Reading the interface of a minibinder against AmmeMemoRadiSam system protein A

The target is AmmeMemoRadiSam system protein A from the Parcubacteria group, possibly a single domain of it: MDNQNIYCQLAKQAIKNYLESGNAPATPQNLPEHFYTKKCGVFVTIKKGDQLRGCIGTYLPTKENLPQEIIDNAVAAAVRDNRFNPVELHELDRLTFEVSLLNEPEQILDLESHDPKKHGLIVKSVDYPYKTGLLLPDIDGVDTPQEQFLVCCQKAGINPAKENVELYRFEVEKYTN

The starting design is a 63-residue minibinder: MISKEELKEKVEKLKDASEEEMEKFYDEMSDYFKKNAKDEEELKDYEKKLEYLMARIPNGYKQ

Modelled complex:
């Protein structure tokens, strides 16, 4: 089985099963062993042509293993991203997928050595930790750590002039079809 | 202690809430959990659930 295709195939199959039956599929049991021992956050990005169709993820593991994390986030990206209408079965074969696996985020104290092309950033409010903003690395138009920080704050509803924050950085492994 | 389902229902009512209302709700629920949790494990479990629920509604895991 082609290792690069496993991630996107799993995401697509999970969405297909959900759209056909209303249920995500059972976790496959025949994948390479590291799929069942690895736990990490996962983002699933769905595109139609050059346009974003949905993107939902987690930045820490929330499921027992990687396949379960991918399955749940794929379905969420397809049908629970409220920026878009739910994906429909008839369009599925025209969509492409990107699965991003996040390494364990590490806390940093400042942005001095942070490179937004190599590292994603998480900004979390100390007093209201549900205010968490995240930006993946290497986003067009985000060229400096300060820009990445401010976008994270804006996405989270954090006012950095009034709130104390914790900073975390991470890297991703991307798999695209 | 309220159930996790009851907590989810309370958070769902906040989908149109202002930032100030969200912060007030978080403070009230945090205080409630501190007073009513049977031990530290239950307190941490509920605090994590609240954080998860609130993040998914207003500023969730979208890219």
């Amino acid at each position: 089985m082609d290792n690069q295709n496993i991630y996107c195939q799993l995401a697509k199959q999970a969405i297909k099963n959900y759209l056909e039956s209303g249920n995500a599929p059972a976790t496959p049991q025949n994948l390479p062993e590291h799929f069942y021992t690895k736990k990490c956050g996962v983002f699933v990005t769905i595109k139609k042509g050059d346009q974003l169709r949905g993107c939902i993820g987690t930045y820490l593991p929330t499921k027992e293993n990687l396949p379960q994390e991918i399955i749940d986030n794929a379905v969420a990206a397809a049908v629970r991203d409220n920026r878009f209408n739910p994906v429909e079965l008839h369009e599925l074969d025209r969509l492409t997928f990107e699965v991003s696996l996040l390494n364990e985020p590490e806390q940093i104290l400042d942005l001095e050595s942070h490179d937004p092309k190599k590292h994603g950033l998480i900004v979390k409010s100390v007093d209201y930790p549900y205010k968490t903003g995240l930006l993946l690395p290497d986003i067009d138009g985000v060229d400096t750590p300060q820009e990445q920080f401010l976008v994270c704050c804006q996405k989270a509803g954090i006012n950095p002039a009034k709130e104390n924050v914790e900073l975390y950085r991470f890297e991703v492994e991307k798999y695209t079809n | 202690m309220i159930s996790k389902e009851e907590l989810k229902e309370k958070v769902e009512k906040l989908k149109d809430a202002s930032e100030e209302e969200m912060e007030k709700f978080y403070d009230e629920m945090s205080d409630y959990f501190k007073k009513n949790a049977k031990d530290e494990e239950e307190l941490k479990d509920y605090e994590k659930k609240l954080e998860y629920l609130m993040a998914r509604i207003p500023n969730g895991y979208k890219q």

The binder's second and third helices meet a target loop bearing Y128, P129, Y130 and K131, with the target's K124 nearby. The binder's tail, Y61 to Q63, reaches a neighboring patch that includes the target's F43, C55, Y59, L135 and L136. All structures and effects on binding here are computed, not measured. Each candidate mutates the current lead, initially the starting design, and is compared with it.

If M54W and A55E are made together, binding is predicted to be far poorer. The binder's M54 rests against the target's Y130, which A55 just grazes, and the variant cannot be placed reliably. Added bulk or charge may be hard to accommodate here, but the two effects cannot be separated.

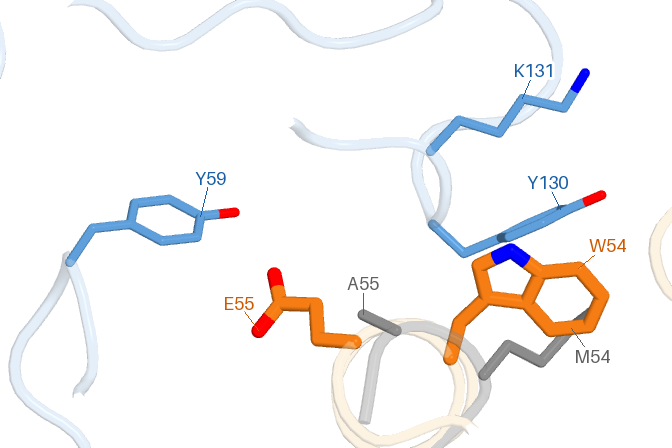
M54W and A55E overlaid on the earlier pose near the target's Y59, Y130 and K131, with old side chains gray, new ones orange and target residues blue. The close-ups each come from a single predicted structure, whose polar contacts are dashed; the description keeps to bonds found in a majority of the models.

Judged against the current lead, the Y61F variant's predicted hold is neither firmer nor looser. The ring stays against the target's Y59 and adds contact with its F43 and T132, while the backbone hydrogen bond to target G57 survives. The hydroxyl appears dispensable.

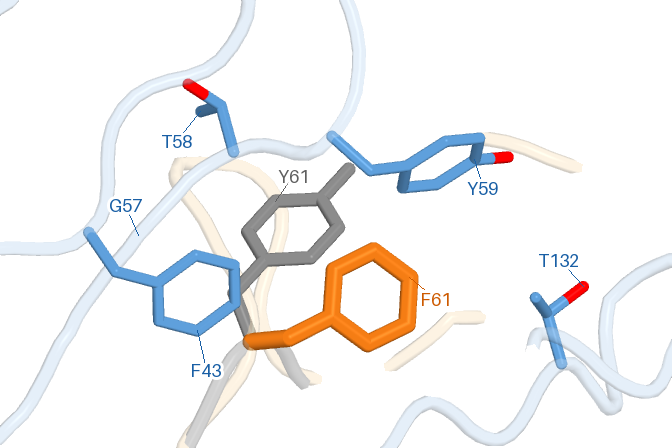
Y61F beside the target's F43, G57, T58, Y59 and T132.

M54F with K62M seems to hurt predicted binding severely. The binder's F54 still meets the target's Y130, but M62 loses lysine's contact with target I56 and its hydrogen bond to target N82. The whole pose shifts, taking the binder's E51 off the target's P129. Losing a polar anchor could contribute, though neither mutation is tested alone.

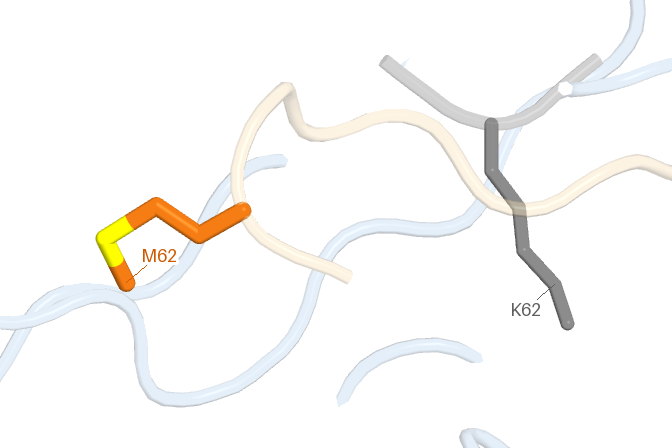
K62M, with the old binder overlaid on the new pose.

Looking at E23R with P58M, the computed verdict is favorable, and the pair enters the current lead. Arginine keeps the contact with target Y128 and the backbone hydrogen bond to target Y130. It gives up glutamate's salt bridge to the target's K131, but also ends a like-charge encounter with the target's E163. The binder's M58 reaches target Y130 and K131, where proline made no lasting contact. Elsewhere, the binder's Y52 gains target Y59 and T62, while its Y61 loses the bond to target G57. Charge relief, new packing or both may explain the gain.

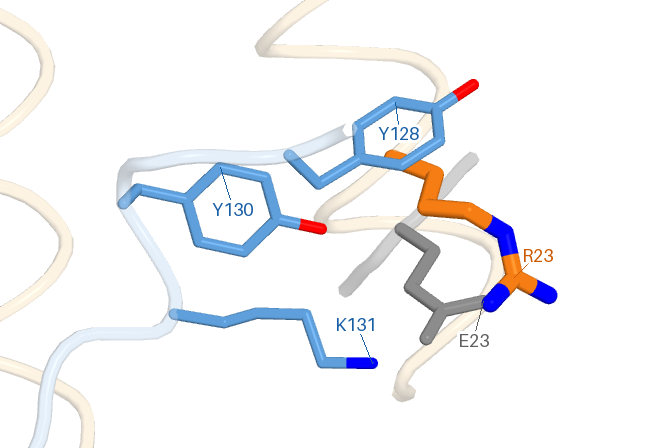
E23R beside the target's Y128, Y130 and K131.

With Y52F in place, the modelled binder plausibly binds about the same. Phenylalanine keeps tyrosine's contacts with the target's Y59 and T62 and adds its T58, suggesting that the ring does the work. The current lead stands.

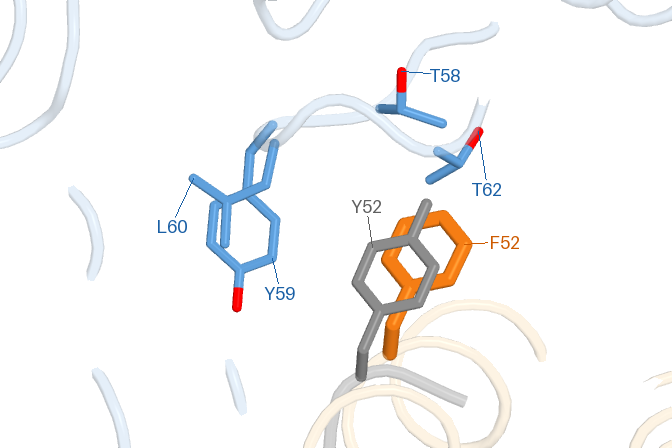
Y52F beside the target's T58, Y59, L60 and T62.

Q63L is expected to make the binder less potent. The binder's Q63 nestles against the target's F43, C55, L135 and L136 and hydrogen-bonds to the backbone of its L134 and L136. Leucine lies against target F43 and Y59 instead, with a backbone bond to target K155, a partner the binder's K62 loses. This largely nonpolar pocket apparently needs a polar group for its backbone atoms.

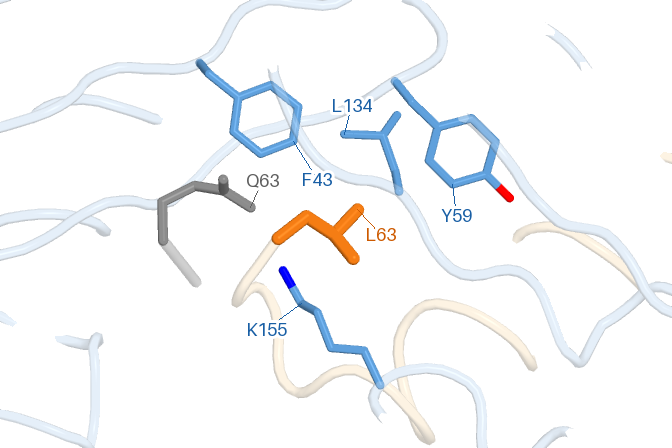
Q63L near the target's F43, Y59, L134 and K155, with the old binder overlaid on the new pose.

If R23F and Y52E are introduced, predicted binding is much poorer, and no dependable arrangement of the complex emerges. In the current lead, the binder's R23 lies against target Y128 and its Y52 against target Y59 and T62. Replacing that ring with a charge may be costly, but R23F could equally be responsible.

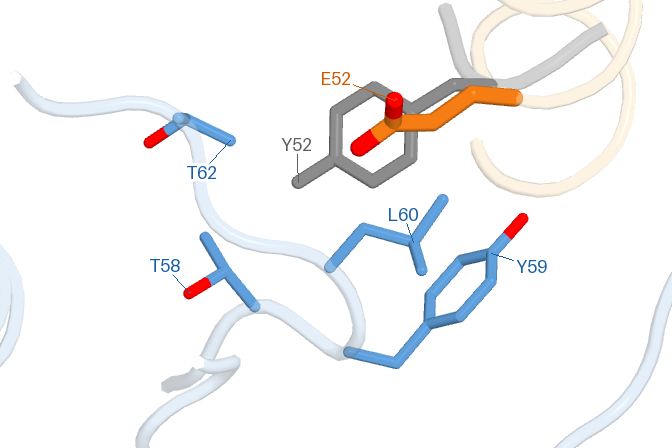
Y52E overlaid on the earlier pose near the target's T58, Y59, L60 and T62.

Compared with the current lead, the N59G variant has a firmer predicted hold, and it becomes the new lead. Both asparagine and glycine only brush the target's K155, and the binder's Y52 loses touch with target T62, so the contacts do not explain the gain. Glycine permits backbone angles that other residues resist, which might help the tail settle.

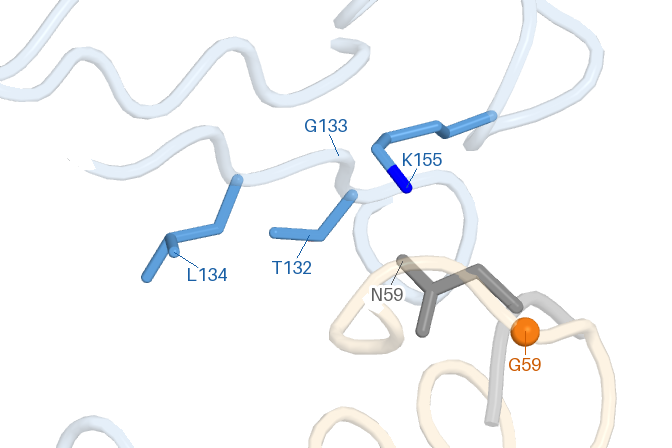
N59G near the target's T132, G133, L134 and K155.

D27Y with E51Q seems to weaken computed binding. The binder's Y27 still touches the target's Y128 but lacks aspartate's hydrogen bond to it, and the neighboring binder residue Y26 loses contact with that ring. Q51 stays against target P129, but the salt bridge to target K124 becomes a neutral hydrogen bond. Either lost carboxylate could account for the decline.

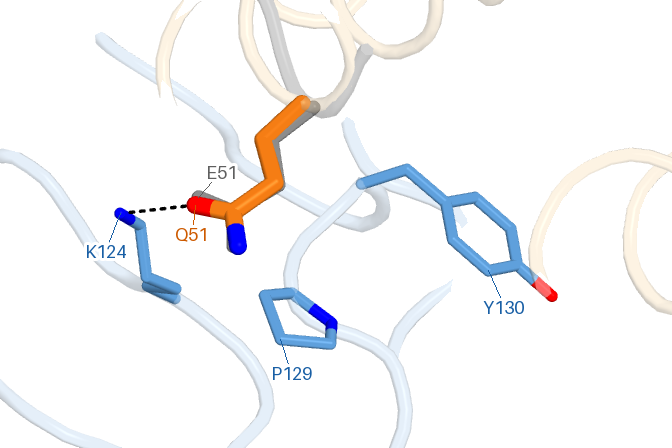
E51Q beside the target's K124, P129 and Y130.

For Y52F combined with Y61F, the predicted verdict is favorable, and both are carried forward. The binder's residue 52 extends its contact from target Y59 to T58, L60 and T62 as well. Residue 61 keeps the target's F43 and Y59, trading its T132 and L134 for T58. Without their hydroxyls, the rings may fit more snugly around this stretch. Each mutation was neutral alone in an earlier lead, so the gain may depend on their pairing or on the changes adopted since.

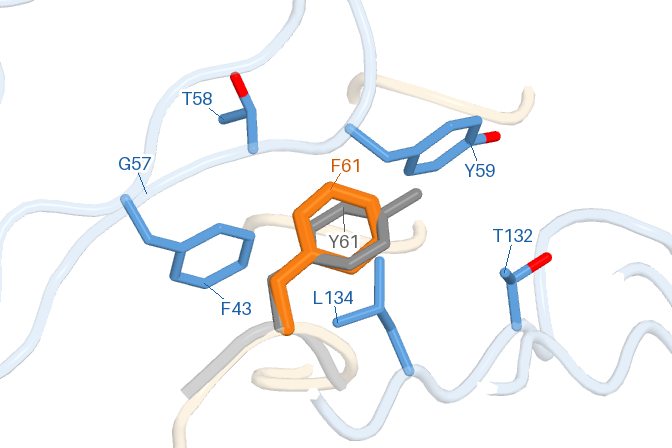
Y61F beside the target's F43, G57, T58, Y59, T132 and L134.

With E51L in place, the binder is predicted to bind far worse. Leucine preserves contact with the target's P129 and Y130 but cannot form the salt bridge to its K124. The binder's D27 also lets go of target Y128. This single mutation suggests that the charge pair helps seat the helices in a way nonpolar contact cannot replace.

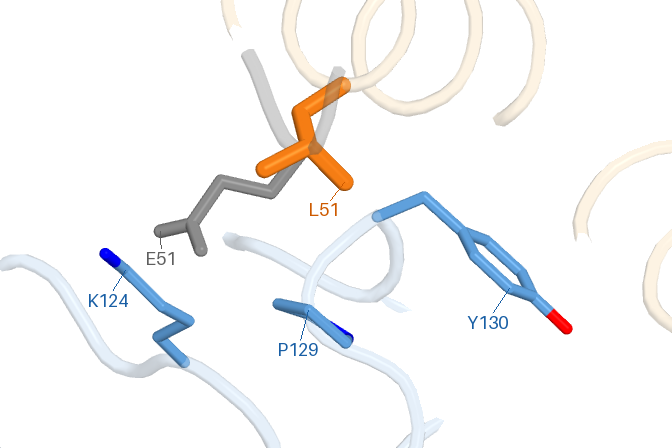
E51L beside the target's K124, P129 and Y130.

K62S with Q63V may render the binder much less potent, by prediction. The binder's S62 keeps the backbone bond to target K155 but loses the hydrogen bond to target N82. V63 still touches the target's F43, C55 and L136 and makes a backbone bond to its R83, but glutamine's bonds to the target's L134 and L136 are gone. Both tail positions lose polar reach, and either could matter.

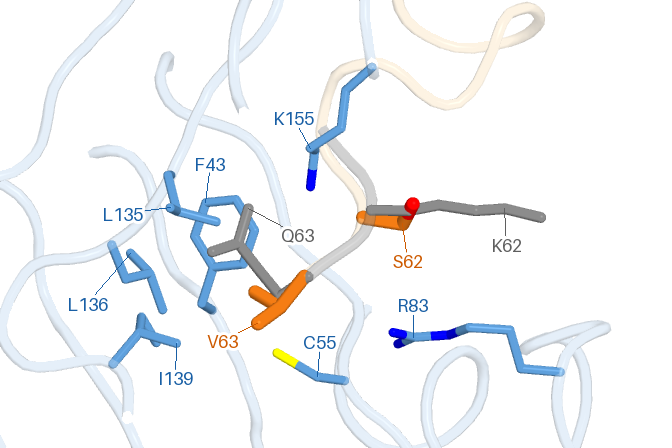
K62S and Q63V near the target's F43, C55, R83, L135, L136, I139 and K155.

If F61Y and Q63N are made, binding is expected to fall sharply. The restored tyrosine keeps target Y59 but swaps target F43 and T58 for T132 and L134. Asparagine retains the contact and backbone hydrogen bond with target L136 but loses glutamine's other partners. An amide one carbon shorter may not span the pocket, although the change at 61 clouds that inference.

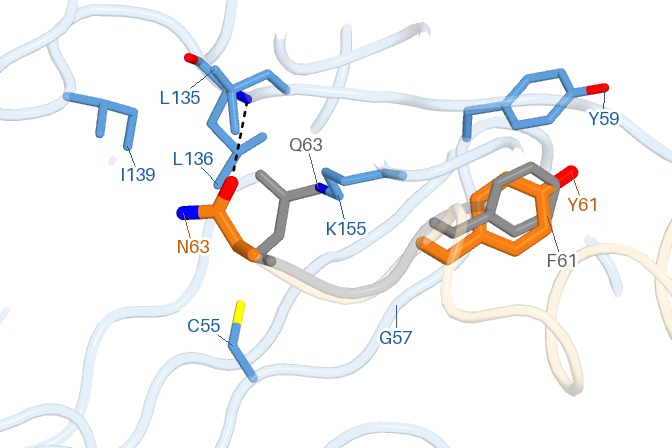
F61Y and Q63N near the target's C55, G57, Y59, L135, L136, I139 and K155.

Set against the current lead, the F33L and K44E variant has an essentially unchanged predicted hold, and is not adopted. Neither binder position engages the target steadily, before or after. The binder's D27 loses its contact and hydrogen bond with target Y128, so that interaction may be dispensable.

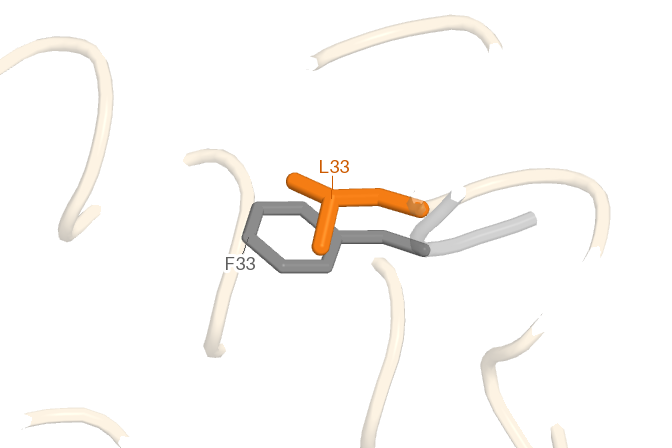
F33L on the binder, with no target residue close enough to show.

K10M with K48E seems not to matter for computed binding, and the current lead stays. Neither the lysines nor their replacements make lasting contact with the target, which probably explains why even a charge reversal is tolerated.

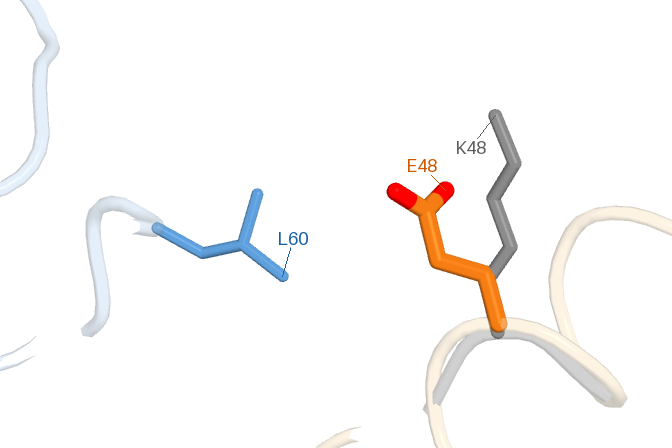
K48E near the target's L60.

Looking at Q63L again, now in the newer lead, the predicted verdict is strongly unfavorable. Leucine this time contacts the target's L52, C55 and I139, with a backbone bond to its R83. It again lacks glutamine's hydrogen bonds to the backbone of target L134 and L136, supporting the idea that nonpolar contact alone is insufficient here.

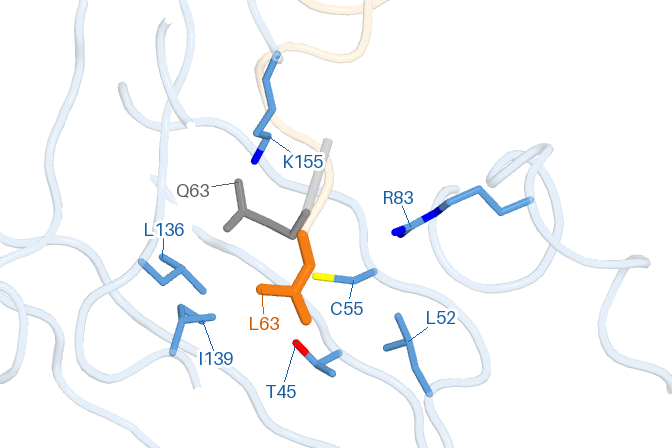
Q63L near the target's T45, L52, C55, R83, L136, I139 and K155.

With D31K and R56E in place, the modelled binder plausibly binds as before, leaving the current lead unchanged. Binder position 31 has no steady partner in either form. R56 only skims the target's T58 and T62, and E56 skims T58, so these charges seem too peripheral to count.

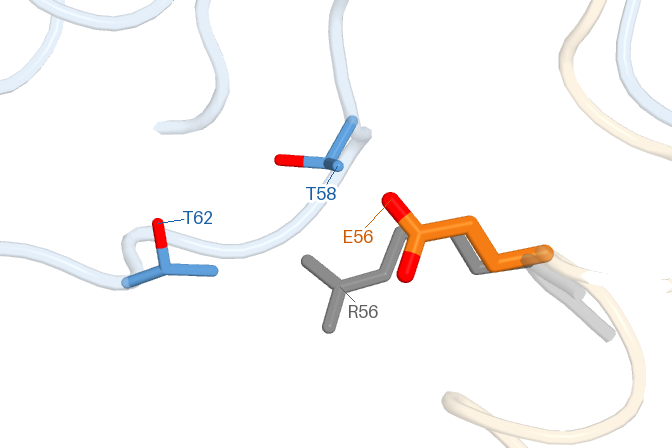
R56E near the target's T58 and T62.

E19W with A55G is expected to leave the binder far less potent. Tryptophan exchanges glutamate's salt bridge to target K131 for contact with the target's A156 and G157. Glycine still grazes target Y130 but no longer T132, and may loosen the binder's third helix. Either the lost charge pair or a less stable helix could be responsible.

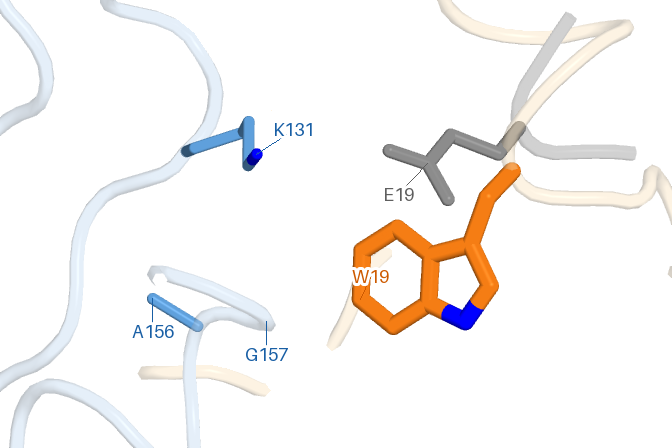
E19W near the target's K131, A156 and G157.

The best design overall carries E23R, Y52F, P58M, N59G and Y61F. It is predicted to bind far better than the starting design, with a confidently modelled interface: MISKEELKEKVEKLKDASEEEMRKFYDEMSDYFKKNAKDEEELKDYEKKLEFLMARIMGGFKQ

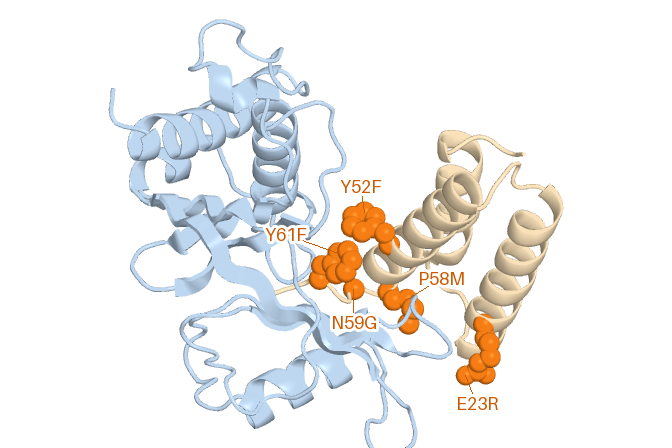
The final complex, with the target pale blue, the binder pale orange and side chains that differ from the start as orange spheres.

The predictions favor a binder that covers the target's Y128 to Y130 with M22, R23, Y26, M54 and M58, and flanks that patch with acids: E51 for the target's K124 and, less certainly, E19 for its K131. They favor phenylalanines together at binder positions 52 and 61, around the target's T58 and Y59. In the tail they favor glycine at 59, a G60 backbone bond to target L134, K62 reaching target N82, and above all Q63, whose length and amide suit the pocket by target L134 to L136.

The clearest changes to avoid are leucine at binder position 51 or 63. Shorter side chains at 62 and 63, aromatic replacements at 19, 23, 27 or 54, glutamate at 52 and changes to A55 are also suspect, though each was tried only alongside another mutation. Binder positions 10, 31, 33, 44, 48 and 56 appear tolerant, with little predicted gain from the changes tried there.